Interviewer: How does a small helical binder cover a greasy patch that has charged side chains along its rim? That is the problem posed by this site on the HU family DNA-binding protein from Candidatus Acetothermia bacterium.

The target sequence is: MNKGEFIDRLSDSANLTKKEARQLLDSVLDLVSDSLQHGEEVKLVGFGKFGVRARRASSRINPQTKKPIQVAAKVVPLFKPGKELKSLVEKNLKVTAKGGVARK

The starting minibinder, 75 residues long, is: MNNDEEASPEERAQATRIARRLARKYKKELKKEGELGNPEAVRRSARIVAMIVQLFFGPGVRDIVIDAAEKVLLS

Modelled complex:
């Protein structure tokens, strides 16, 4: 499901015009982005929290040249699901014999 | 933000600041569309602002956020 399809569903479920649903979604995403760019967390009760973490510098081997590649430290965004979201997923989905995901 | 139904005075002040910021943005959009004179468009925009701010601050801020947003949209 892409952003446009999500907006259509939001419009229907919230009884909003598609334009209003787009404004709502864009505003929510902008508020999250603004907080994260300042290193602040965003907690949405019943869902989870957005935040940032440091990724340490590392060294990797280029499989083609067999030479080390230095990967610099950086800050990355992350999402930590809350208990309710984790429980919803666990209740409705199962691990298959091959280690994949399927509906129950 | 926290899991309380009641926002602290500090949280209410922050909710109001965010509401005014969103309302100023939406006022510009309504102006581009020639909709600032449409009372229904103004009311719907204020409700959208309140829906957004309540996601971060809980339902207890609804009335102050709607009031703050409407004041900006009608100013």
């Amino acid at each position: 499901m892409n952003k446009g399809e999500f907006i259509d569903r939001l419009s229907d479920s919230a009884n909003l015009t598609k334009k209003e649903a787009r404004q709502l979604l864009d505003s929510v995403l902008d508020l999250v982005s603004d907080s994260l760019q300042h290193g602040e967390e965003v907690k949405l009760v019943g869902f989870g929290k957005f935040g940032v973490r440091a990724r340490r510098a590392s060294s990797r081997i280029n499989p083609q040249t067999k030479k080390p590649i230095q990967v610099a430290a950086k800050v990355v965004p992350l999402f930590k699901p809350g208990k309710e979201l984790k429980s919803l997923v666990e209740k409705n989905l199962k691990v298959t014999a091959k280690g994949g995901v399927a509906r129950k | 933000m926290n899991n309380d139904e009641e926002a602290s005075p500090e949280e209410r002040a922050q909710a109001t600041r965010i509401a005014r910021r969103l309302a100023r943005k939406y006022k510009k959009e309504l102006k581009k569309e020639g909709e600032l004179g449409n009372p229904e468009a103004v009311r719907r925009s204020a409700r959208i602002v309140a829906m957004i701010v309540q996601l971060f601050f809980g339902p207890g801020v609804r009335d102050i956020v709607i009031d703050a947003a409407e004041k900006v949209l009608l100013s």

Designer: Its second helix lies on the target's leucines and valines, while its first supplies most of the salt bridges and hydrogen bonds. Every structure and every effect on binding described here comes from computation, not measurement.

Interviewer: The first round edits the binder with Asn3His and Arg21Tyr. What happens?

Designer: Predicted binding is weaker. Asn3 originally rests against target Val45, and Arg21 pairs with target Asp34. Tyrosine cannot keep that salt bridge, which may matter, but the variant has no reliable pose to inspect.

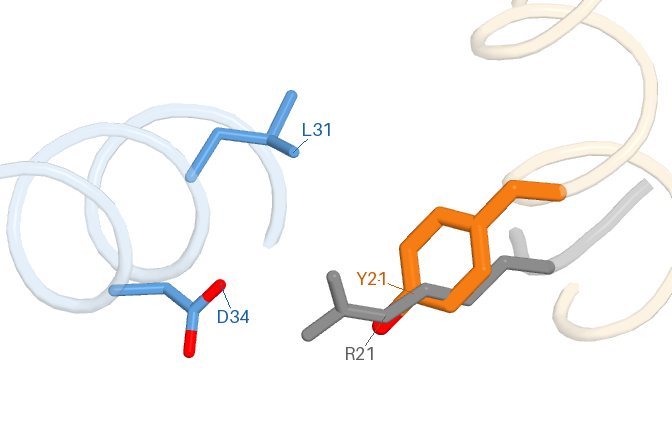
Arg21Tyr is shown near target Leu31 and Asp34, with the old side chain gray, the new one orange and target residues blue. Here and below, any dashes link polar atoms that lie close in one sampled model; a bond that most other predictions lack is treated as absent in the text.

Interviewer: What about Leu22Asp with Leu55Ile?

Designer: Predicted affinity is much lower. Leu22 grazes target Ser27 and Leu31, and Leu55 grazes target Val28 and Leu44. The new arrangement is uncertain, though a carboxylate beside a target leucine is plausibly costly.

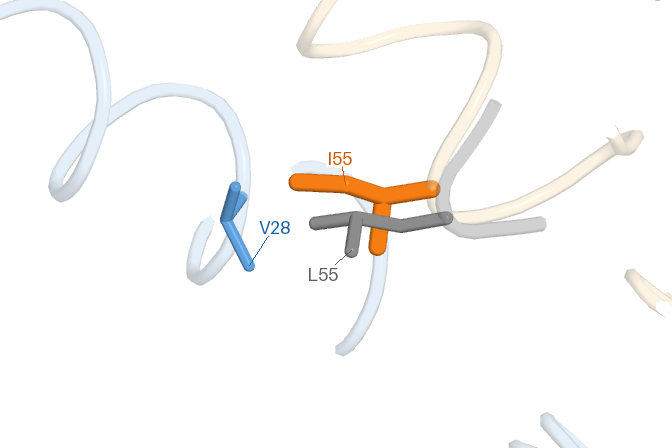
Leu55Ile is shown beside target Val28.

Interviewer: And Glu33Val with Leu55Trp?

Designer: The calculation strongly disfavors them and settles on no clear complex. Valine gives up Glu33's salt bridge to target Lys19, and tryptophan may crowd the nonpolar patch. Either could be responsible.

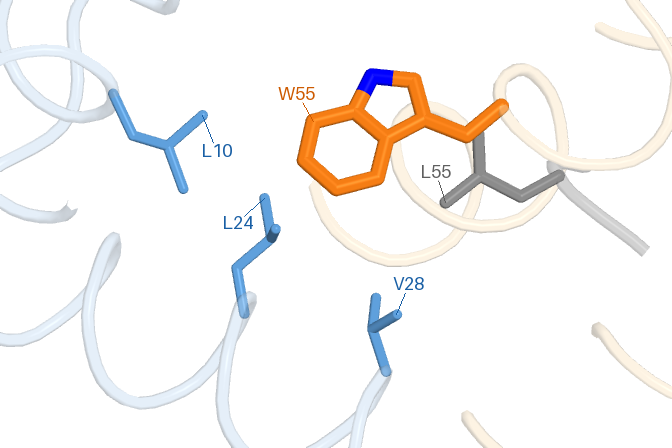
Leu55Trp is shown with target Leu10, Leu24 and Val28.

Interviewer: How do Leu22Val and Glu29Asp fare?

Designer: They are expected to reduce affinity. Yet two glancing contacts become firmer: Val22 sits against target Leu31, and Asp29 hydrogen-bonds to target Gln23. Meanwhile binder Tyr26 trades its hydrogen bonds with the target's Ser27 and Gln23 backbone for one to the target's Leu24 backbone, so the shorter side chains may shift the fit unfavorably.

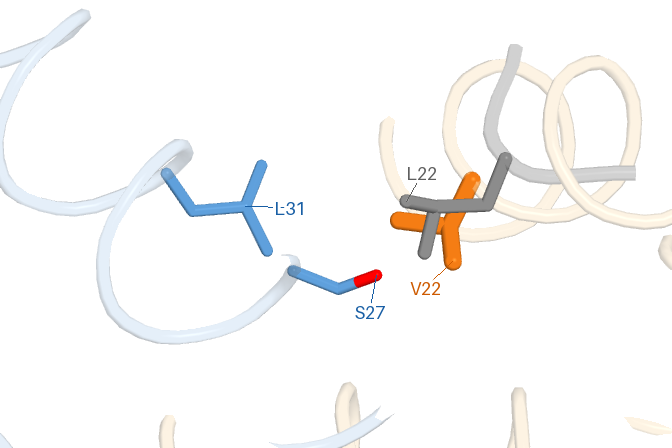
Leu22Val is shown near target Ser27 and Leu31.

Interviewer: What comes of Arg21Tyr with Lys25Gln?

Designer: Predicted binding is far weaker, with no dependable pose. Arg21 and Lys25 pair with target Asp34 and Asp30, respectively. Neutralizing both probably leaves this acidic stretch poorly matched.

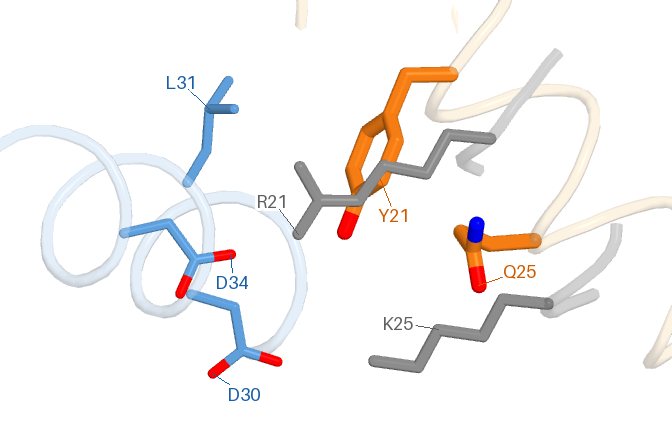
Arg21Tyr and Lys25Gln are shown with target Asp30, Leu31 and Asp34.

Interviewer: And Lys25Arg with Ile48Val?

Designer: The pair is predicted to be harmful. Arginine keeps the charge that faces target Asp30 but changes its shape, while valine trims a side chain lying on target Glu20 and Leu24. Without a trustworthy pose, the cause stays open.

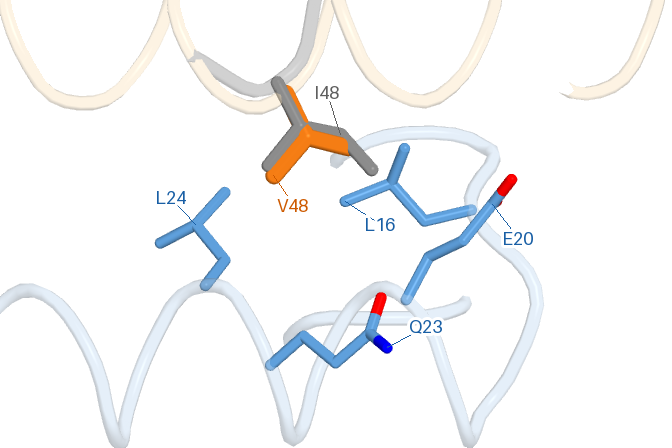
Ile48Val is shown among target Leu16, Glu20, Gln23 and Leu24.

Interviewer: What do Leu22Phe and Tyr26Phe do?

Designer: Predicted affinity is much lower, so the starting design remains the current lead. Tyr26 loses the hydroxyl available for hydrogen bonds to the target's Gln23 backbone and Ser27, and position 22 gains bulk near target Leu31. Crowding is possible, but the binder cannot be placed with confidence.

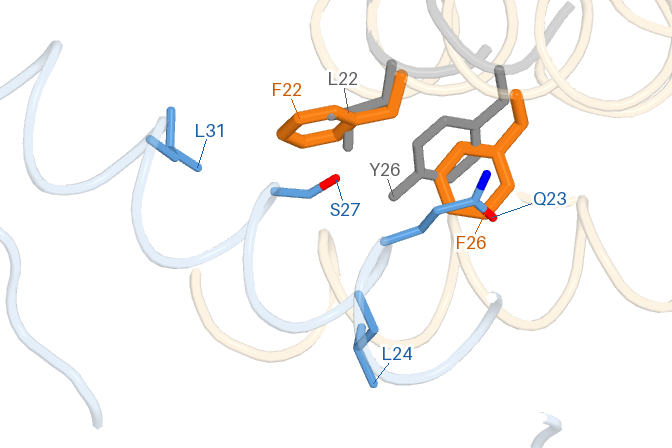
Tyr26Phe and Leu22Phe are shown with target Gln23, Leu24, Ser27 and Leu31.

Interviewer: What about Ile52Val with Leu55Met?

Designer: Predicted binding is stronger, and this becomes the current lead. Val52 keeps the contacts with target Leu24 and Val28 and adds target Ser27. Met55 rests on target Val28, which leucine only brushed, and binder Asp4 now meets target Val45. The helix may seat more snugly, though neither edit can be credited alone.

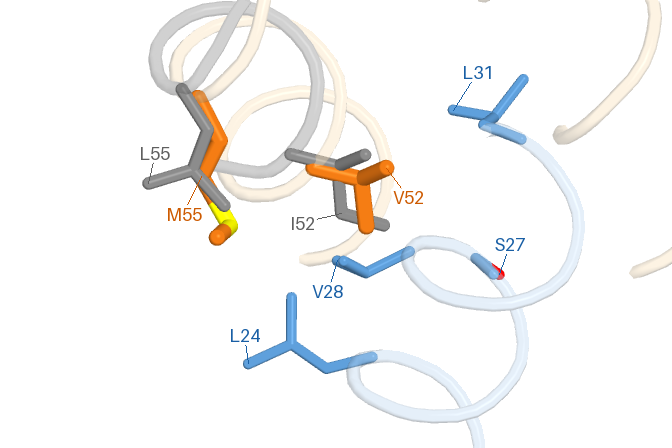
Ile52Val and Leu55Met are shown with target Leu24, Ser27, Val28 and Leu31.

Interviewer: How do Glu33Gln and Phe56Met compare with that?

Designer: Predicted affinity is about the same, and neither is kept. The salt bridges to target Lys19 and Asp30 disappear, and Met56 only skims the surface where phenylalanine nestled among target Val28, Leu31, Val32, Val42 and Leu44. In possible compensation, binder Met55 gains a backbone hydrogen bond with target Val45, and binder Leu22 settles onto target Leu31.

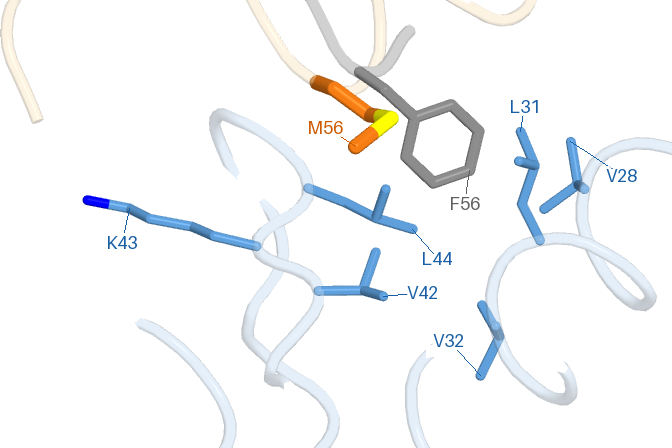
Phe56Met is shown with target Val28, Leu31, Val32, Val42, Lys43 and Leu44.

Interviewer: And Tyr26Phe with Met55Val?

Designer: They are expected to enhance affinity, and both join the current lead. Phe26 loses tyrosine's hydrogen bonds and only brushes target Gln23 and Ser27. However, Val55 engages target Leu44 as well as Val28, and binder Met1 forms a backbone hydrogen bond with target Lys43. The hydroxyl looks dispensable here, which casts suspicion on Leu22Phe in the earlier pairing.

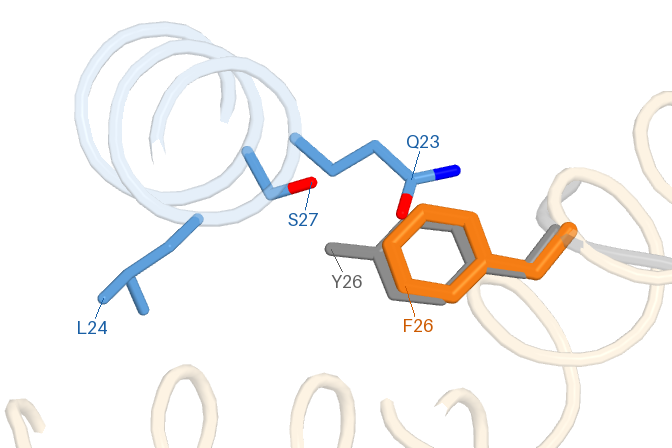
Tyr26Phe is shown beside target Gln23, Leu24 and Ser27.

Interviewer: What follows from Leu22Trp with Arg44Tyr?

Designer: Much weaker predicted binding, and no convincing complex. Tyrosine removes Arg44's salt bridge to target Glu20, and tryptophan may not fit where leucine lightly meets target Ser27 and Leu31.

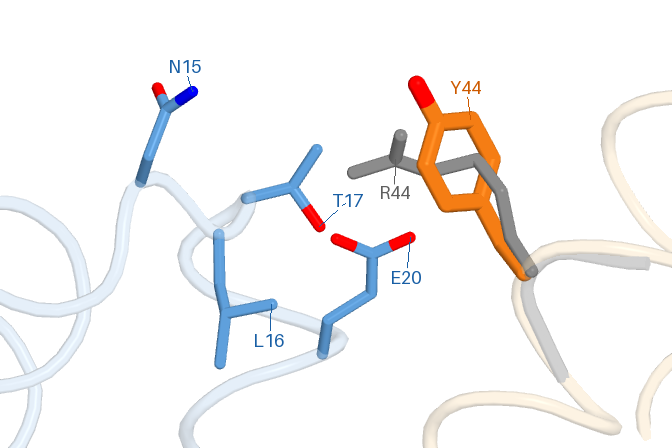
Arg44Tyr is shown near target Asn15, Leu16, Thr17 and Glu20, with the variant laid onto the earlier design's pose.

Interviewer: How about Glu33Val with Phe56Gly?

Designer: This round is heavily disfavored by the calculation. The charge facing target Lys19 goes, along with the ring spanning the target's helix and strand residues. No firm pose emerges, but glycine would leave that patch uncovered and could loosen the binder's helix.

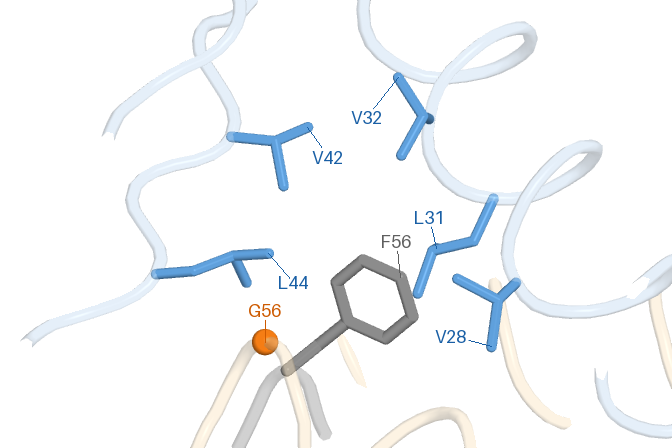
Phe56Gly is shown with target Val28, Leu31, Val32, Val42 and Leu44.

Interviewer: And Leu22Gly with Val55Leu?

Designer: They are expected to reduce affinity sharply, and the placement becomes uncertain. Leucine may fit target Val28 and Leu44 less well than valine does. Still, the starting design accommodates Leu55, so I suspect Gly22 more, since it removes the side chain near target Leu31 and favors helices poorly.

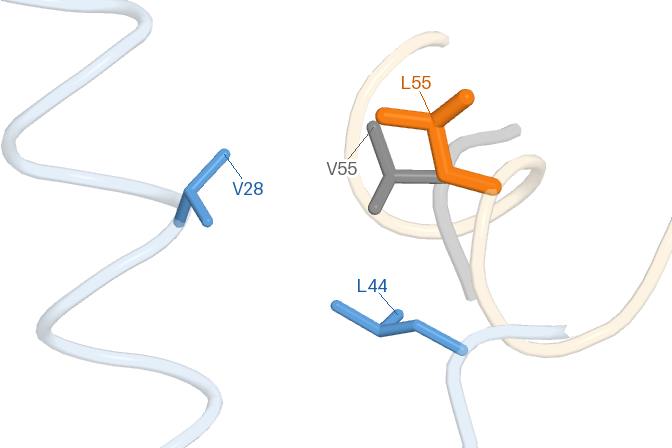
Val55Leu is shown beside target Val28 and Leu44.

Interviewer: What do Lys31Arg and Leu74Asn do?

Designer: They are predicted to be harmless but bring no gain, so the current lead stands. Neither position has a lasting contact with the target, before or after.

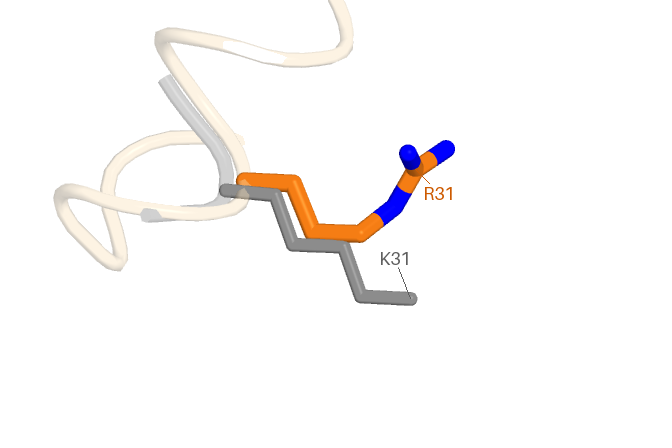
Lys31Arg is shown with no target residue close enough to draw.

Interviewer: What about Ile48Val with Ser75Gln?

Designer: Predicted affinity is higher, and both are carried forward. Val48 stays on target Glu20 and Leu24 but leaves target Leu16, while position 75 remains without a steady contact. Binder Glu29 gains a hydrogen bond to target Gln23, and binder Arg44 leans on target Glu20, although binder Met1 and Asn3 lose hydrogen bonds to the target's backbone. The earlier loss with Ile48Val may therefore reflect Lys25Arg or the different surrounding sequence.

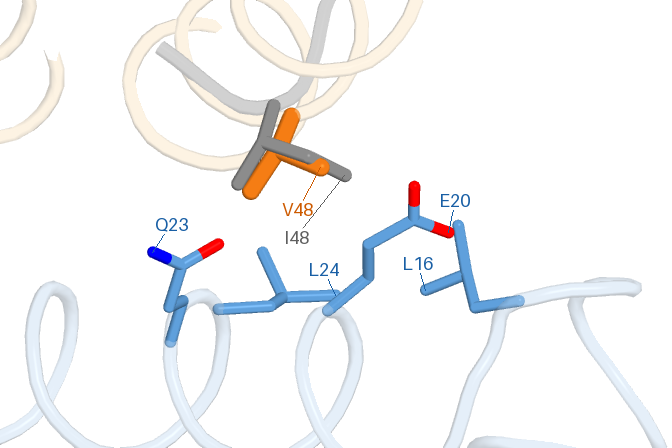
Ile48Val is shown with target Leu16, Glu20, Gln23 and Leu24.

Interviewer: And Met1Asn with Ser8Thr?

Designer: Predicted binding is essentially unchanged, and the edits are dropped. These loop positions hold no steady contact in either version. Binder Glu29 loses its hydrogen bond to target Gln23, suggesting that bond contributes little.

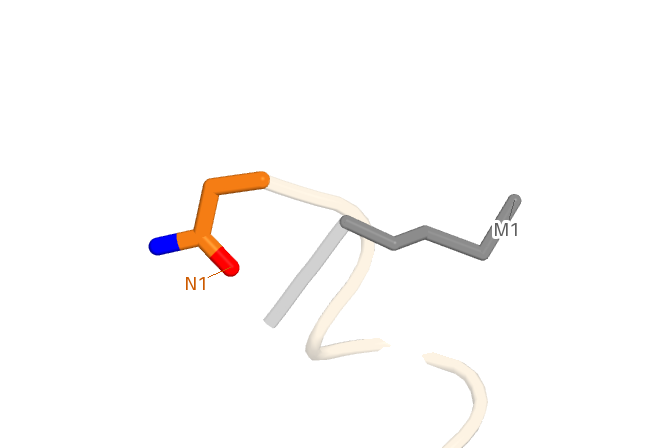
Met1Asn is shown with the old binder laid onto the new pose and no target residue near enough to draw.

Interviewer: How do Glu33Asp and Phe56Ser fare?

Designer: They are predicted to be very harmful, leaving no credible pose. Aspartate may be too short to reach target Lys19, and small, polar serine is probably a poor substitute for a ring amid the target's valines and leucines.

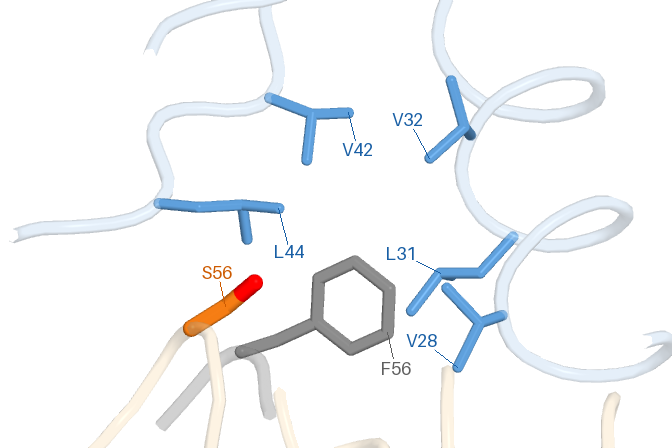
Phe56Ser is shown with target Val28, Leu31, Val32, Val42 and Leu44.

Interviewer: What about Asn3His with Phe57Ala?

Designer: Predicted affinity is lower, so the current lead stays. Neither position steadily touches the target before or after, and the contacts do not explain the loss.

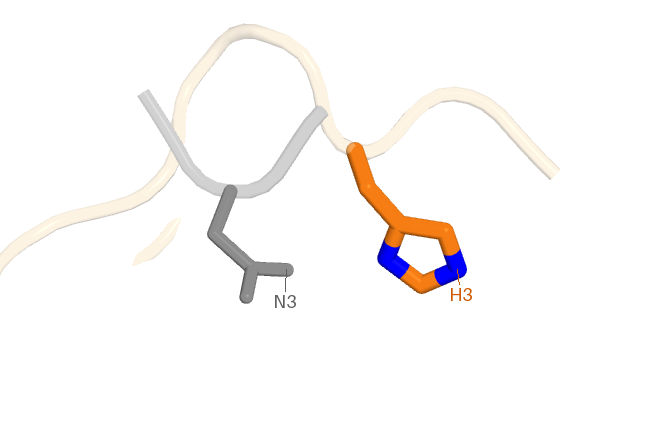
Asn3His is shown with the old binder laid onto the new pose and no target residue within drawing range.

Interviewer: Which design comes out best overall?

Designer: The one carrying Tyr26Phe, Ile48Val, Ile52Val, Leu55Val and Ser75Gln. Its predicted binding is far stronger than the starting design's, and its interface is modelled with confidence.

Its sequence is: MNNDEEASPEERAQATRIARRLARKFKKELKKEGELGNPEAVRRSARVVAMVVQVFFGPGVRDIVIDAAEKVLLQ

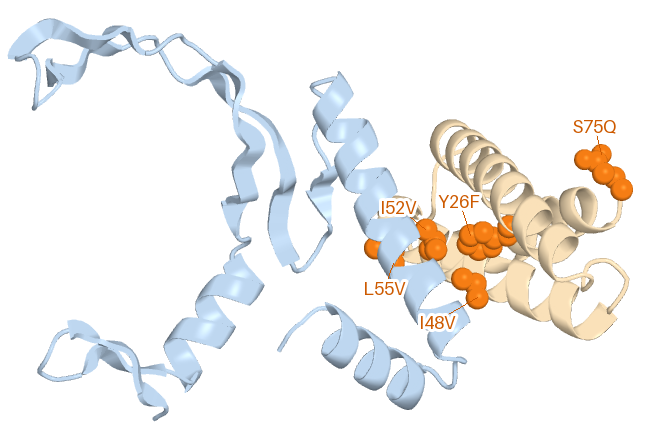
The whole final complex is shown with the target pale blue, the binder pale orange and side chains that differ from the start as orange spheres.

Interviewer: So what does this target want from a binder?

Designer: The predictions favor compact nonpolar side chains along the binder's second helix. Val48, Val52 and Val55 cover target Leu24, Val28 and Leu44, with binder Met51 alongside on target Leu16 and Leu24. Binder position 56 appears to need a large hydrophobic group: phenylalanine fills the patch, methionine is tolerated, and glycine and serine both accompany large predicted losses.

On the binder's first helix, Ile18 covers target Leu31, and Phe26 lies on target Gln23 without needing a hydroxyl. The calculations also favor keeping Leu22 despite its light contact, since every variant there, whether smaller, larger or charged, is disfavored.

Around the rim, they favor complementary charges, with binder Lys25, Glu33 and Arg44 facing target Asp30, Lys19 and Glu20, respectively. Because the edits all come in pairs, these preferences are inferences. On that footing, the predictions argue against bulky aromatics at binder positions 22 and 55, against uncovering the hydrophobic patch, and against neutralizing both positive charges opposite the target's aspartates.